A phenylalanine in a surface loop, with leucines close by in the sequence, is the most distinctive feature of this site: a greasy aromatic patch edged by positive charge. The target is a YceI family protein from Streptomycetaceae, and the binder is a minibinder of 66 residues. Every structure and binding outcome described here was computed; none was measured in a laboratory.

Target sequence: MTRTPPPAATSTAAPVTAPVTAAAATPPATSTPPALRPGRFAIDPVASTLSFTARHLFGLGLVRGTFAIRRGSVDVAEPPAGSTAVTAATAVTAEVDAGSIDTGHTSRDAKVRSATLLDAGRHPVIGFVSERVSETELTGILTVRGVARPVRLQLTDSTVAAEGRAFHVRATTTVDRTAFGVTALRGLAGRSLGITLEITCVHASLRDGTAGWEER

Starting binder: SDAAFERFLDDARLFMPPDDLREYRRIYREYRRRHGIDPDDLSEDELIAIYGRVHFEFARRKRARQ

Here is the predicted structure of the unmutated complex.
Amino acid sequence: MTRTPPPAATSTAAPVTAPVTAAAATPPATSTPPALRPGRFAIDPVASTLSFTARHLFGLGLVRGTFAIRRGSVDVAEPPAGSTAVTAATAVTAEVDAGSIDTGHTSRDAKVRSATLLDAGRHPVIGFVSERVSETELTGILTVRGVARPVRLQLTDSTVAAEGRAFHVRATTTVDRTAFGVTALRGLAGRSLGITLEITCVHASLRDGTAGWEER
Amino acid sequence: SDAAFERFLDDARLFMPPDDLREYRRIYREYRRRHGIDPDDLSEDELIAIYGRVHFEFARRKRARQ
């Protein structure tokens, strides 16, 4: 797993999400940017990253780390017949491996997995289920250590590839770990984690060359 | 007793190298003596605040040596 720092030079010139709009005007362009193919996309765990930053030592230091994504999906709706609305994500689910914490420090990672923090033995999955999806924002319920709380993510830097059968998006949020009962290491590890996701999703048809009416 | 501090310091090993921990402990004991602190009379919130003040002093001293 190669970690590439998310540089400030990440392109902002290639929005991947088609505008999600209530407007029903027919688009006039014949050479439009690629739209997402309707259907279910799977999050590619190998091509996707979840990274975080947290302050430590009473705010005087910084820890960076990652988690592995287990699986996830994005549903993309077909626009109504005759609509100029583009295809748009309507539902997102994801599962993250709580035990995969990697801050580059073996003893610290073991402590984070322990019952006093993530309790990954009992709660191996950090889960997300969306409630609202728009072009720029994703809201839903995050479950950590068995505790469910709302979370809001900002979506940026979208690109569409493979003629609408793949896409990439950056998502960011801030999480207060104490909202989930993850309260040990007071003073040593800050409450607020800055989360950055770089997500690659692939349409089910790319994994199955005979996909269609044969799939249920 | 210093039991609460030693438990806190065990976790601090996850963030600080051994030489820094030794200096941190020294500064904490100095702070406790100077201010007449009995840690057994303090709440967890009060203890964490003291540890923070000790850490800021540790950081100040470390910068002064560079």

That phenylalanine is the target's F58. Around it lay the target's L57, L60, V63 and L188, with R108, K111 and R186 supplying the charge. The starting binder met them with two helices. On helix 1, F8 and F15 reached into the greasy patch, L14 lay against S107, R108 and K111, and D11 formed a salt bridge with K111. On helix 3, D45 paired with R186, while I48, Y51, H55 and F56 covered R186, F58, L57 and L60. This design was the first incumbent, and each variant below was compared with the incumbent of its moment.

### Variant 1: G52F and H55I

Adding G52F and H55I on helix 3 was expected to reduce affinity by a large margin, so the incumbent stayed. F52 gained contacts with the target's L57, F58, G187 and L188, but I55 kept only F58, where H55 had also touched L57 and L60. Binder residues F8, F15 and M16 each lost a contact as well. The bulky new ring probably displaced established packing, though the two edits were not separated.

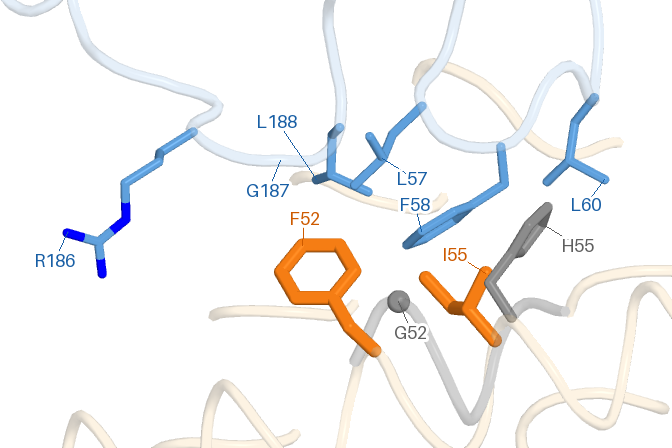
Close-up of G52F and H55I near the target's L57, F58, L60, R186, G187 and L188, with the old side chains gray, the new ones orange and the target's residues blue. These views use one predicted model apiece and draw its polar contacts as dashes; only those that persist from model to model count as bonds in the text.

### Variant 2: L14A and E44Q

With L14A on helix 1 and E44Q on helix 3, predicted binding was far weaker, and the incumbent was kept. L14 had packed against the target's S107, R108 and K111, and its backbone had hydrogen-bonded to R108. A14 touched only K111, and that backbone bond was gone. Q44, like E44, made only marginal contact with R186. The likely cause is the lost bulk at position 14, but E44Q came along with it.

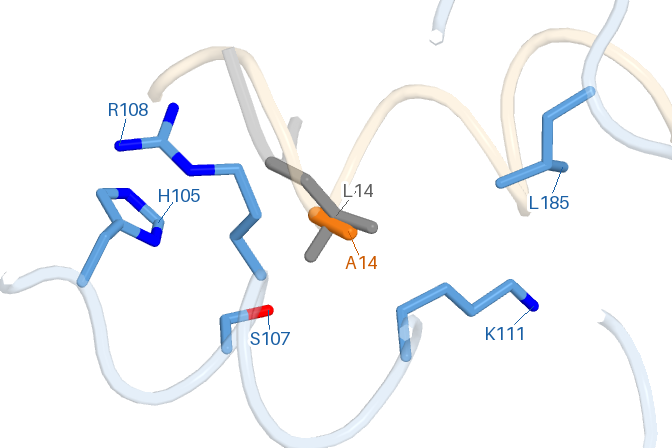
Close-up of L14A near the target's H105, S107, R108, K111 and L185.

### Variant 3: Y24F, E44A and F56Y

Y24F on helix 2, together with E44A and F56Y on helix 3, left predicted affinity about where it was, and the incumbent was retained. Y24 and E44 had made only slight contact with the target's F58 and R186, and their replacements made none that lasted. At position 56, firm packing on L60 became marginal. Contacts this peripheral may simply have contributed little.

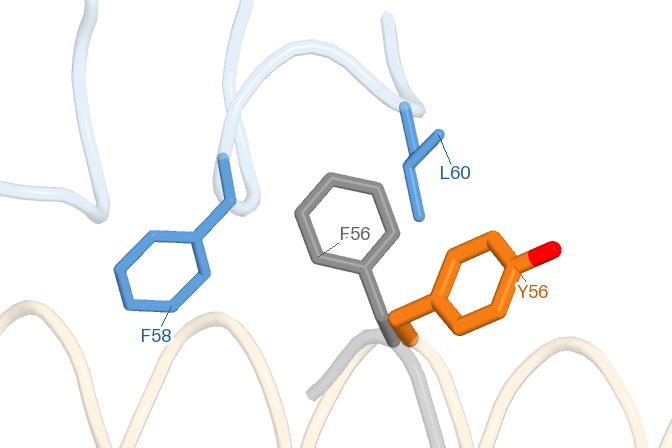
Close-up of F56Y near the target's F58 and L60.

### Variant 4: L14A, M16N and A59T

The combination of L14A, M16N and A59T was strongly disfavored by the calculation, and the incumbent did not change. L14 had covered S107, R108 and K111, M16 in the loop after helix 1 had rested on L57, and A59 on helix 3 had grazed L60. The model could not place this variant reliably, so its new contacts cannot be read. Removing greasy surface at positions 14 and 16 plausibly hurt, but the shares are unknown.

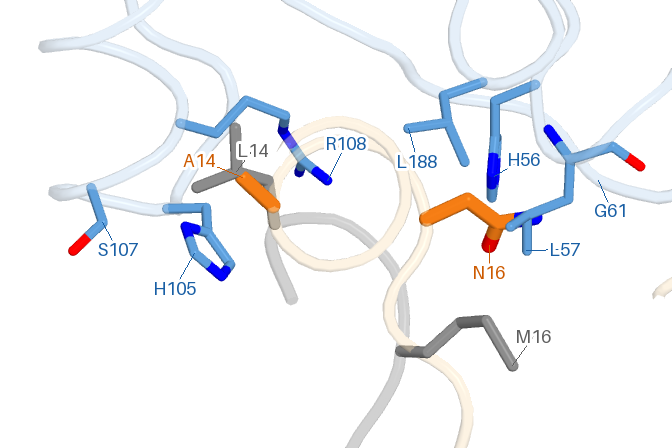
Close-up of L14A and M16N, with the variant laid onto the earlier design's pose, near the target's H56, L57, G61, H105, S107, R108 and L188.

### Variant 5: F8L, A12L and R13Y

Three edits on helix 1, F8L, A12L and R13Y, came with a large predicted loss of affinity, and the incumbent held. F8 had packed against the target's F58 and L188, A12 had sat against L188, and R13 had lightly met H105. No trustworthy placement emerged for the variant. Leucine is greasy but lacks an aromatic ring, which may matter beside F58; the added bulk at position 12 is an equally open explanation.

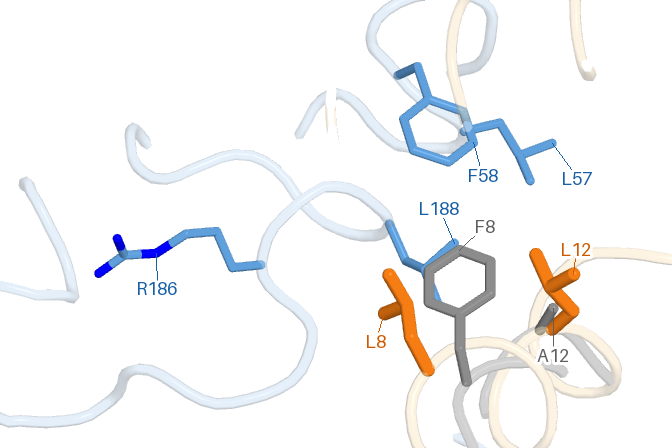
Close-up of F8L and A12L near the target's L57, F58, R186 and L188.

### Variant 6: E44L, I48A and F56Y

Predicted binding was much weaker with E44L, I48A and F56Y, all on helix 3, so the incumbent remained. A48 still touched the target's R186, as I48 had, but with a smaller side chain. L44 lost the faint contact E44 had made with R186, and Y56 only grazed L60. F56Y had already appeared in a variant that broke even, so suspicion falls on the other two edits, without choosing between them.

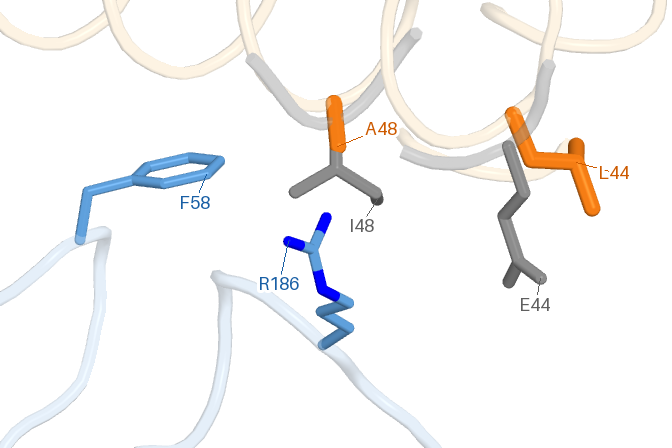
Close-up of E44L and I48A near the target's F58 and R186.

### Variant 7: F15L and I48K

F15L on helix 1 and I48K on helix 3 were together expected to reduce affinity greatly; the incumbent stood. F15 had been the broadest contact of all, touching the target's H56, L57, V63, R108, L185 and L188. I48 had packed on R186, where a lysine would bring positive charge toward positive charge. That repulsion is a reasonable inference, but the variant's pose was too uncertain to confirm it or to clear F15L.

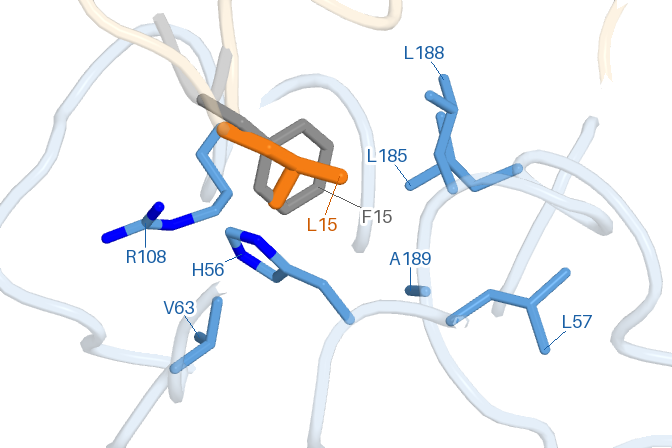
Close-up of F15L near the target's H56, L57, V63, R108, L185, L188 and A189.

### Variant 8: F8L, D45E and I48N

The calculation heavily disfavored F8L, D45E and I48N in combination, and the incumbent was unchanged. F8 had packed on F58 and L188, D45 had formed a salt bridge with R186, and I48 had lain against that same arginine. D45E preserved the negative charge, so charge loss cannot be the reason. Lost greasy surface at positions 8 and 48 is more plausible, but the model gave no dependable pose to check.

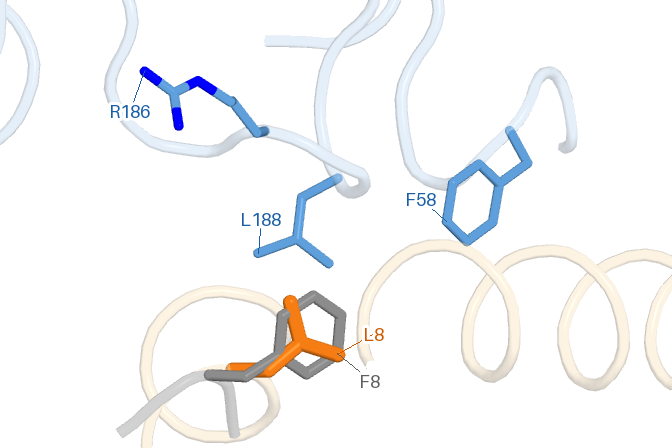
Close-up of F8L near the target's F58, R186 and L188.

### Variant 9: F8T and F15V

For F8T and F15V, both on helix 1, predicted affinity decreased sharply, and the incumbent was kept. Together the two phenylalanines had covered the target's F58 and L188 along with H56, L57, V63, R108 and L185. Threonine and valine are smaller and have no ring, so the greasy patch was probably left underfilled. The pose was unreliable, and neither edit was tested alone.

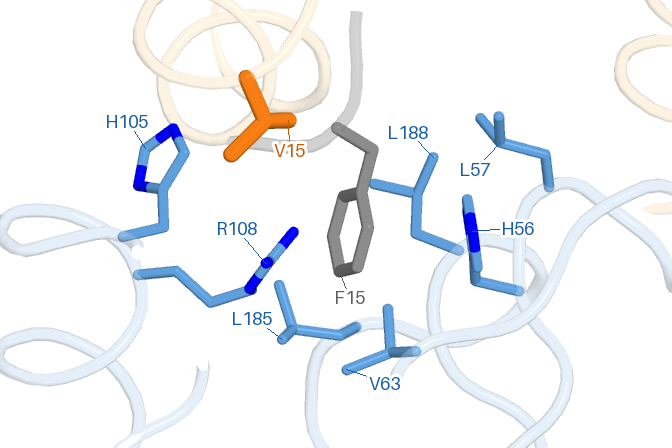
Close-up of F15V, with the variant laid onto the earlier design's pose, near the target's H56, L57, V63, H105, R108, L185 and L188.

### Variant 10: E30S, V54A and F56H

E30S on helix 2, with V54A and F56H on helix 3, was expected to enhance affinity, and this variant became the new incumbent. The contacts do not explain why. Residues 30 and 54 touched nothing on the target before or after, H56 gave up the packing F56 had made on L60, and H55 lost its own contact with L60. The gain belongs to the trio, not to any one edit.

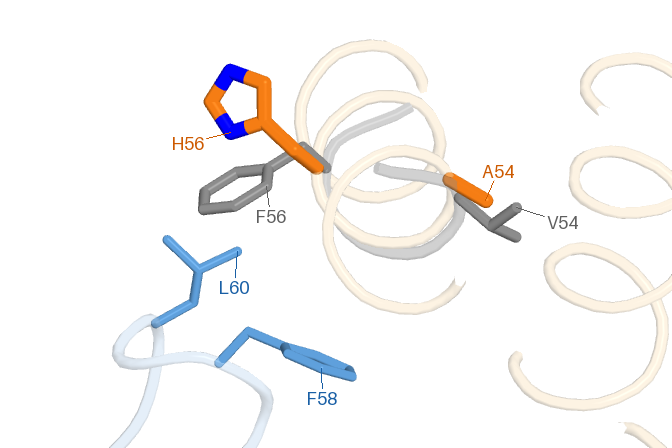
Close-up of V54A and F56H near the target's F58 and L60.

### Variant 11: R32K, H56F and R61A

R32K, H56F and R61A made essentially no difference to predicted binding, and the incumbent, with H56, was retained. F56 recovered packing on the target's L60, while positions 32 and 61 lay away from the interface in both designs. Regaining that contact brought no visible benefit, which suggests that position 56 tolerates either ring.

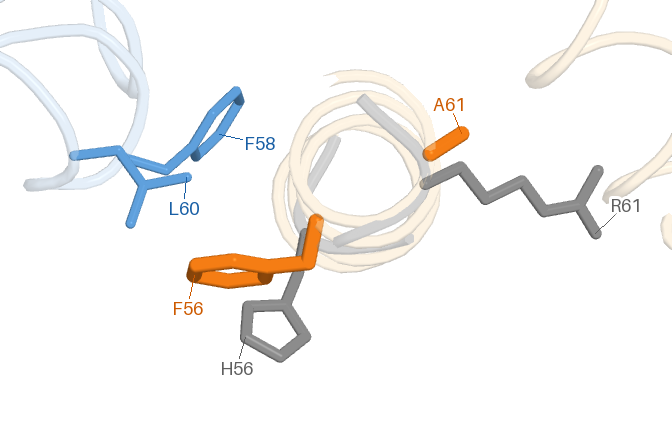
Close-up of H56F and R61A near the target's F58 and L60.

### Variant 12: F15D and E44G

Predicted binding was far weaker once F15D and E44G were introduced, leaving the incumbent in place. F15 had packed on H56, L57, R108, L185 and L188, and E44 had brushed R186. Aspartate is small and charged, a poor match for a pocket lined largely with leucines, and this probably dominated. The model offered no confident placement, and E44G was not separated out.

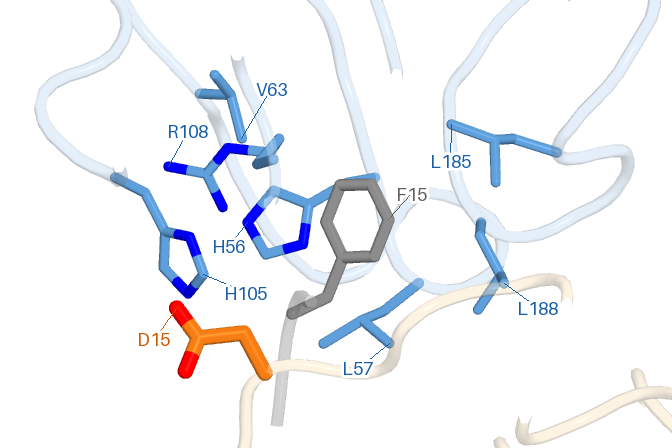
Close-up of F15D, with the variant laid onto the earlier design's pose, near the target's H56, L57, V63, H105, R108, L185 and L188.

### Variant 13: F8W and A12S

F8W and A12S, neighbors on helix 1, were strongly disfavored by the calculation, so the incumbent persisted. Yet W8 kept the packing on F58 and L188 and added a side-chain hydrogen bond to the backbone of the target's R186, while S12 still touched L188. The contact list therefore does not account for the loss. Tryptophan's extra bulk may have carried a cost, but that is only a guess.

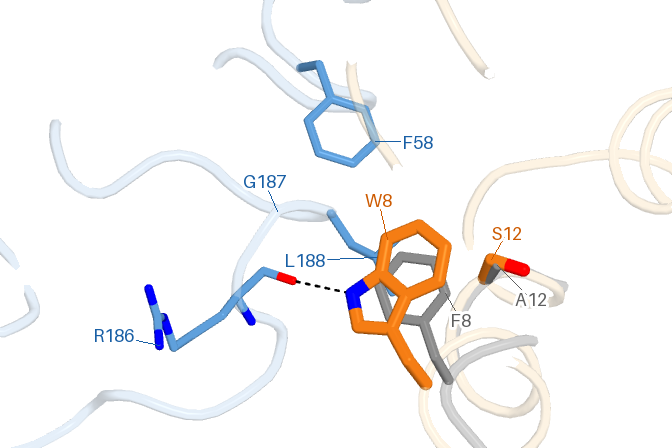
Close-up of F8W and A12S near the target's F58, R186, G187 and L188.

### Variant 14: F15W and I48M

The pairing of F15W with I48M brought a large predicted drop in affinity, and the incumbent stayed. W15 kept every contact F15 had made, then added A189 and a hydrogen bond to H56; M48 still packed on R186. Again, more contacts did not mean a better prediction. The larger ring may crowd this site, though I48M could share the blame.

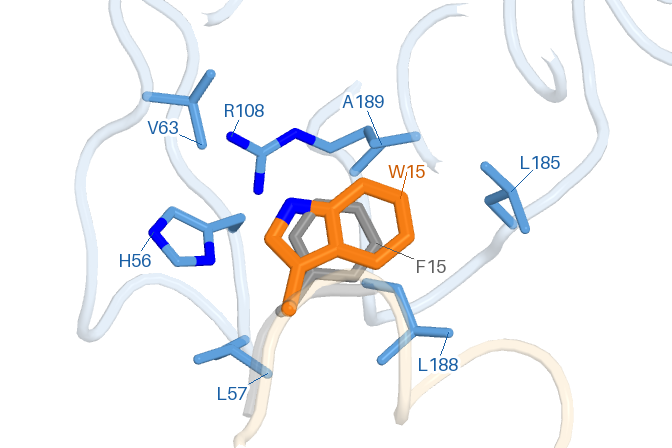
Close-up of F15W near the target's H56, L57, V63, R108, L185, L188 and A189.

### Variant 15: F8N, M16I and E44V

With F8N, M16I and E44V in place, affinity was predicted to fall steeply; the incumbent was not replaced. F8 had packed on F58 and L188, M16 on L57, and E44 had made slight contact with R186. Asparagine is polar and ringless, so it suits the target's greasy F58 and L188 poorly. That is the likeliest reason, but the pose was unresolved and the edits came together.

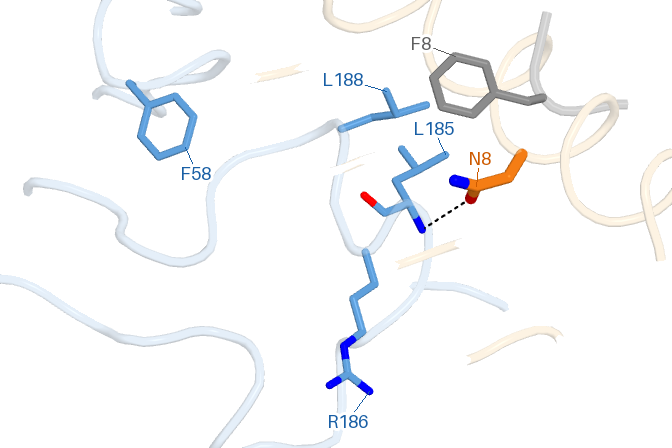
Close-up of F8N near the target's F58, L185, R186 and L188.

### Variant 16: E44D, H55N and A59R

E44D, H55N and A59R, all on helix 3, gave weaker predicted binding, a plain loss rather than a large one, and the incumbent remained. N55 held on to F58 but dropped L57, which H55 had also touched. R59 gained packing on L60, and D44 stayed marginal at R186. The short, polar asparagine probably served the greasy patch less well, though the other edits may have contributed.

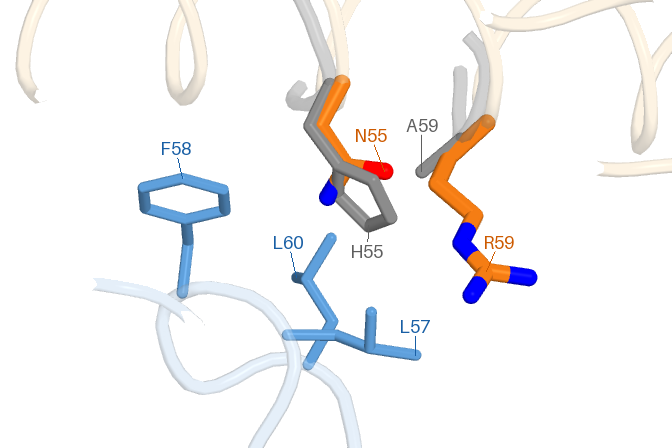
Close-up of H55N and A59R near the target's L57, F58 and L60.

### Variant 17: R26A and H55M

R26A on helix 2 and H55M on helix 3 were favored by the calculation, and the variant became the incumbent. M55 kept the contacts with L57 and F58 and added L60. Nearby, I48 gained F58 and A59 gained L60. Methionine's long, greasy side chain plausibly suits this patch. Residue 26 touched nothing before or after, but its edit was not tested apart.

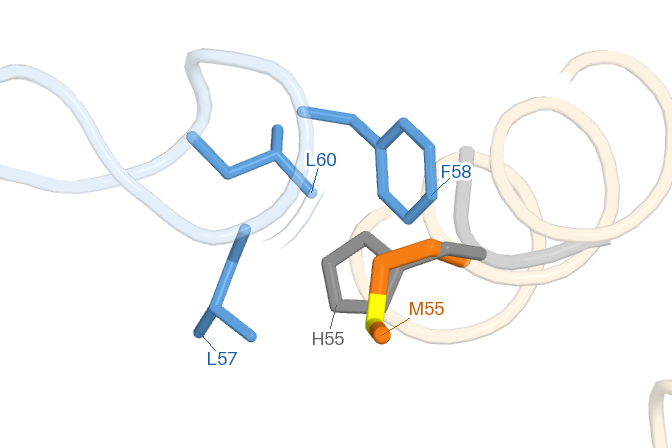
Close-up of H55M near the target's L57, F58 and L60.

### The best design

The last incumbent was the best overall, with predicted binding far stronger than the start's. It carried R26A, E30S, V54A, H55M and F56H. In its confident predicted pose, E44 joined D45 in salt bridges to R186, and the side chain of H56 hydrogen-bonded to the backbone of F58.

Final binder: SDAAFERFLDDARLFMPPDDLREYRAIYRSYRRRHGIDPDDLSEDELIAIYGRAMHEFARRKRARQ

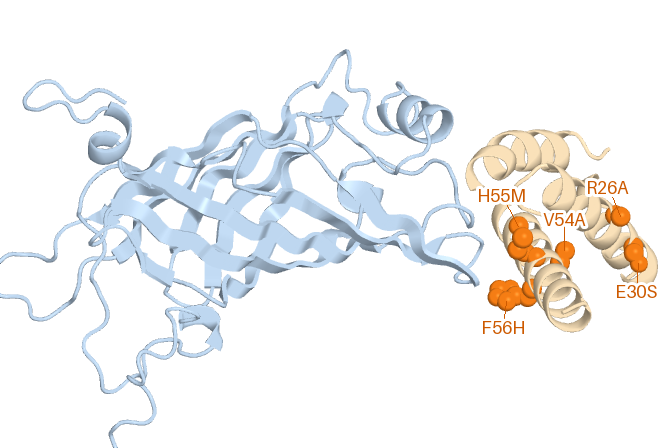
The whole final complex, with the target pale blue, the binder pale orange and the side chains that differ from the start shown as orange spheres.

### What this target wants from a binder

The predictions favored phenylalanine at binder positions 8 and 15, set against the target's F58, L188 and the surrounding leucines. Every replacement tried, whether smaller, polar or larger, sat in a variant that lost heavily, though always beside other edits. Leucine at 14 deserves the same care, since alanine lost both times.

Position 55 favored a long, greasy methionine over histidine, while isoleucine and asparagine appeared in losing variants. Position 56 was forgiving: phenylalanine, tyrosine and histidine all appeared in variants that held level or gained. Isoleucine at 48 is best kept, as every change there accompanied a large loss, lysine's added positive charge near R186 included.

Acidic residues at 11 and 45 suit K111 and R186, though 11 was never varied and 45 only once, in a losing combination. Position 44 is less clear, because alanine there came at no predicted cost. Above all, the predictions warn against judging by contacts alone: both tryptophan edits added some, and both variants fell far behind.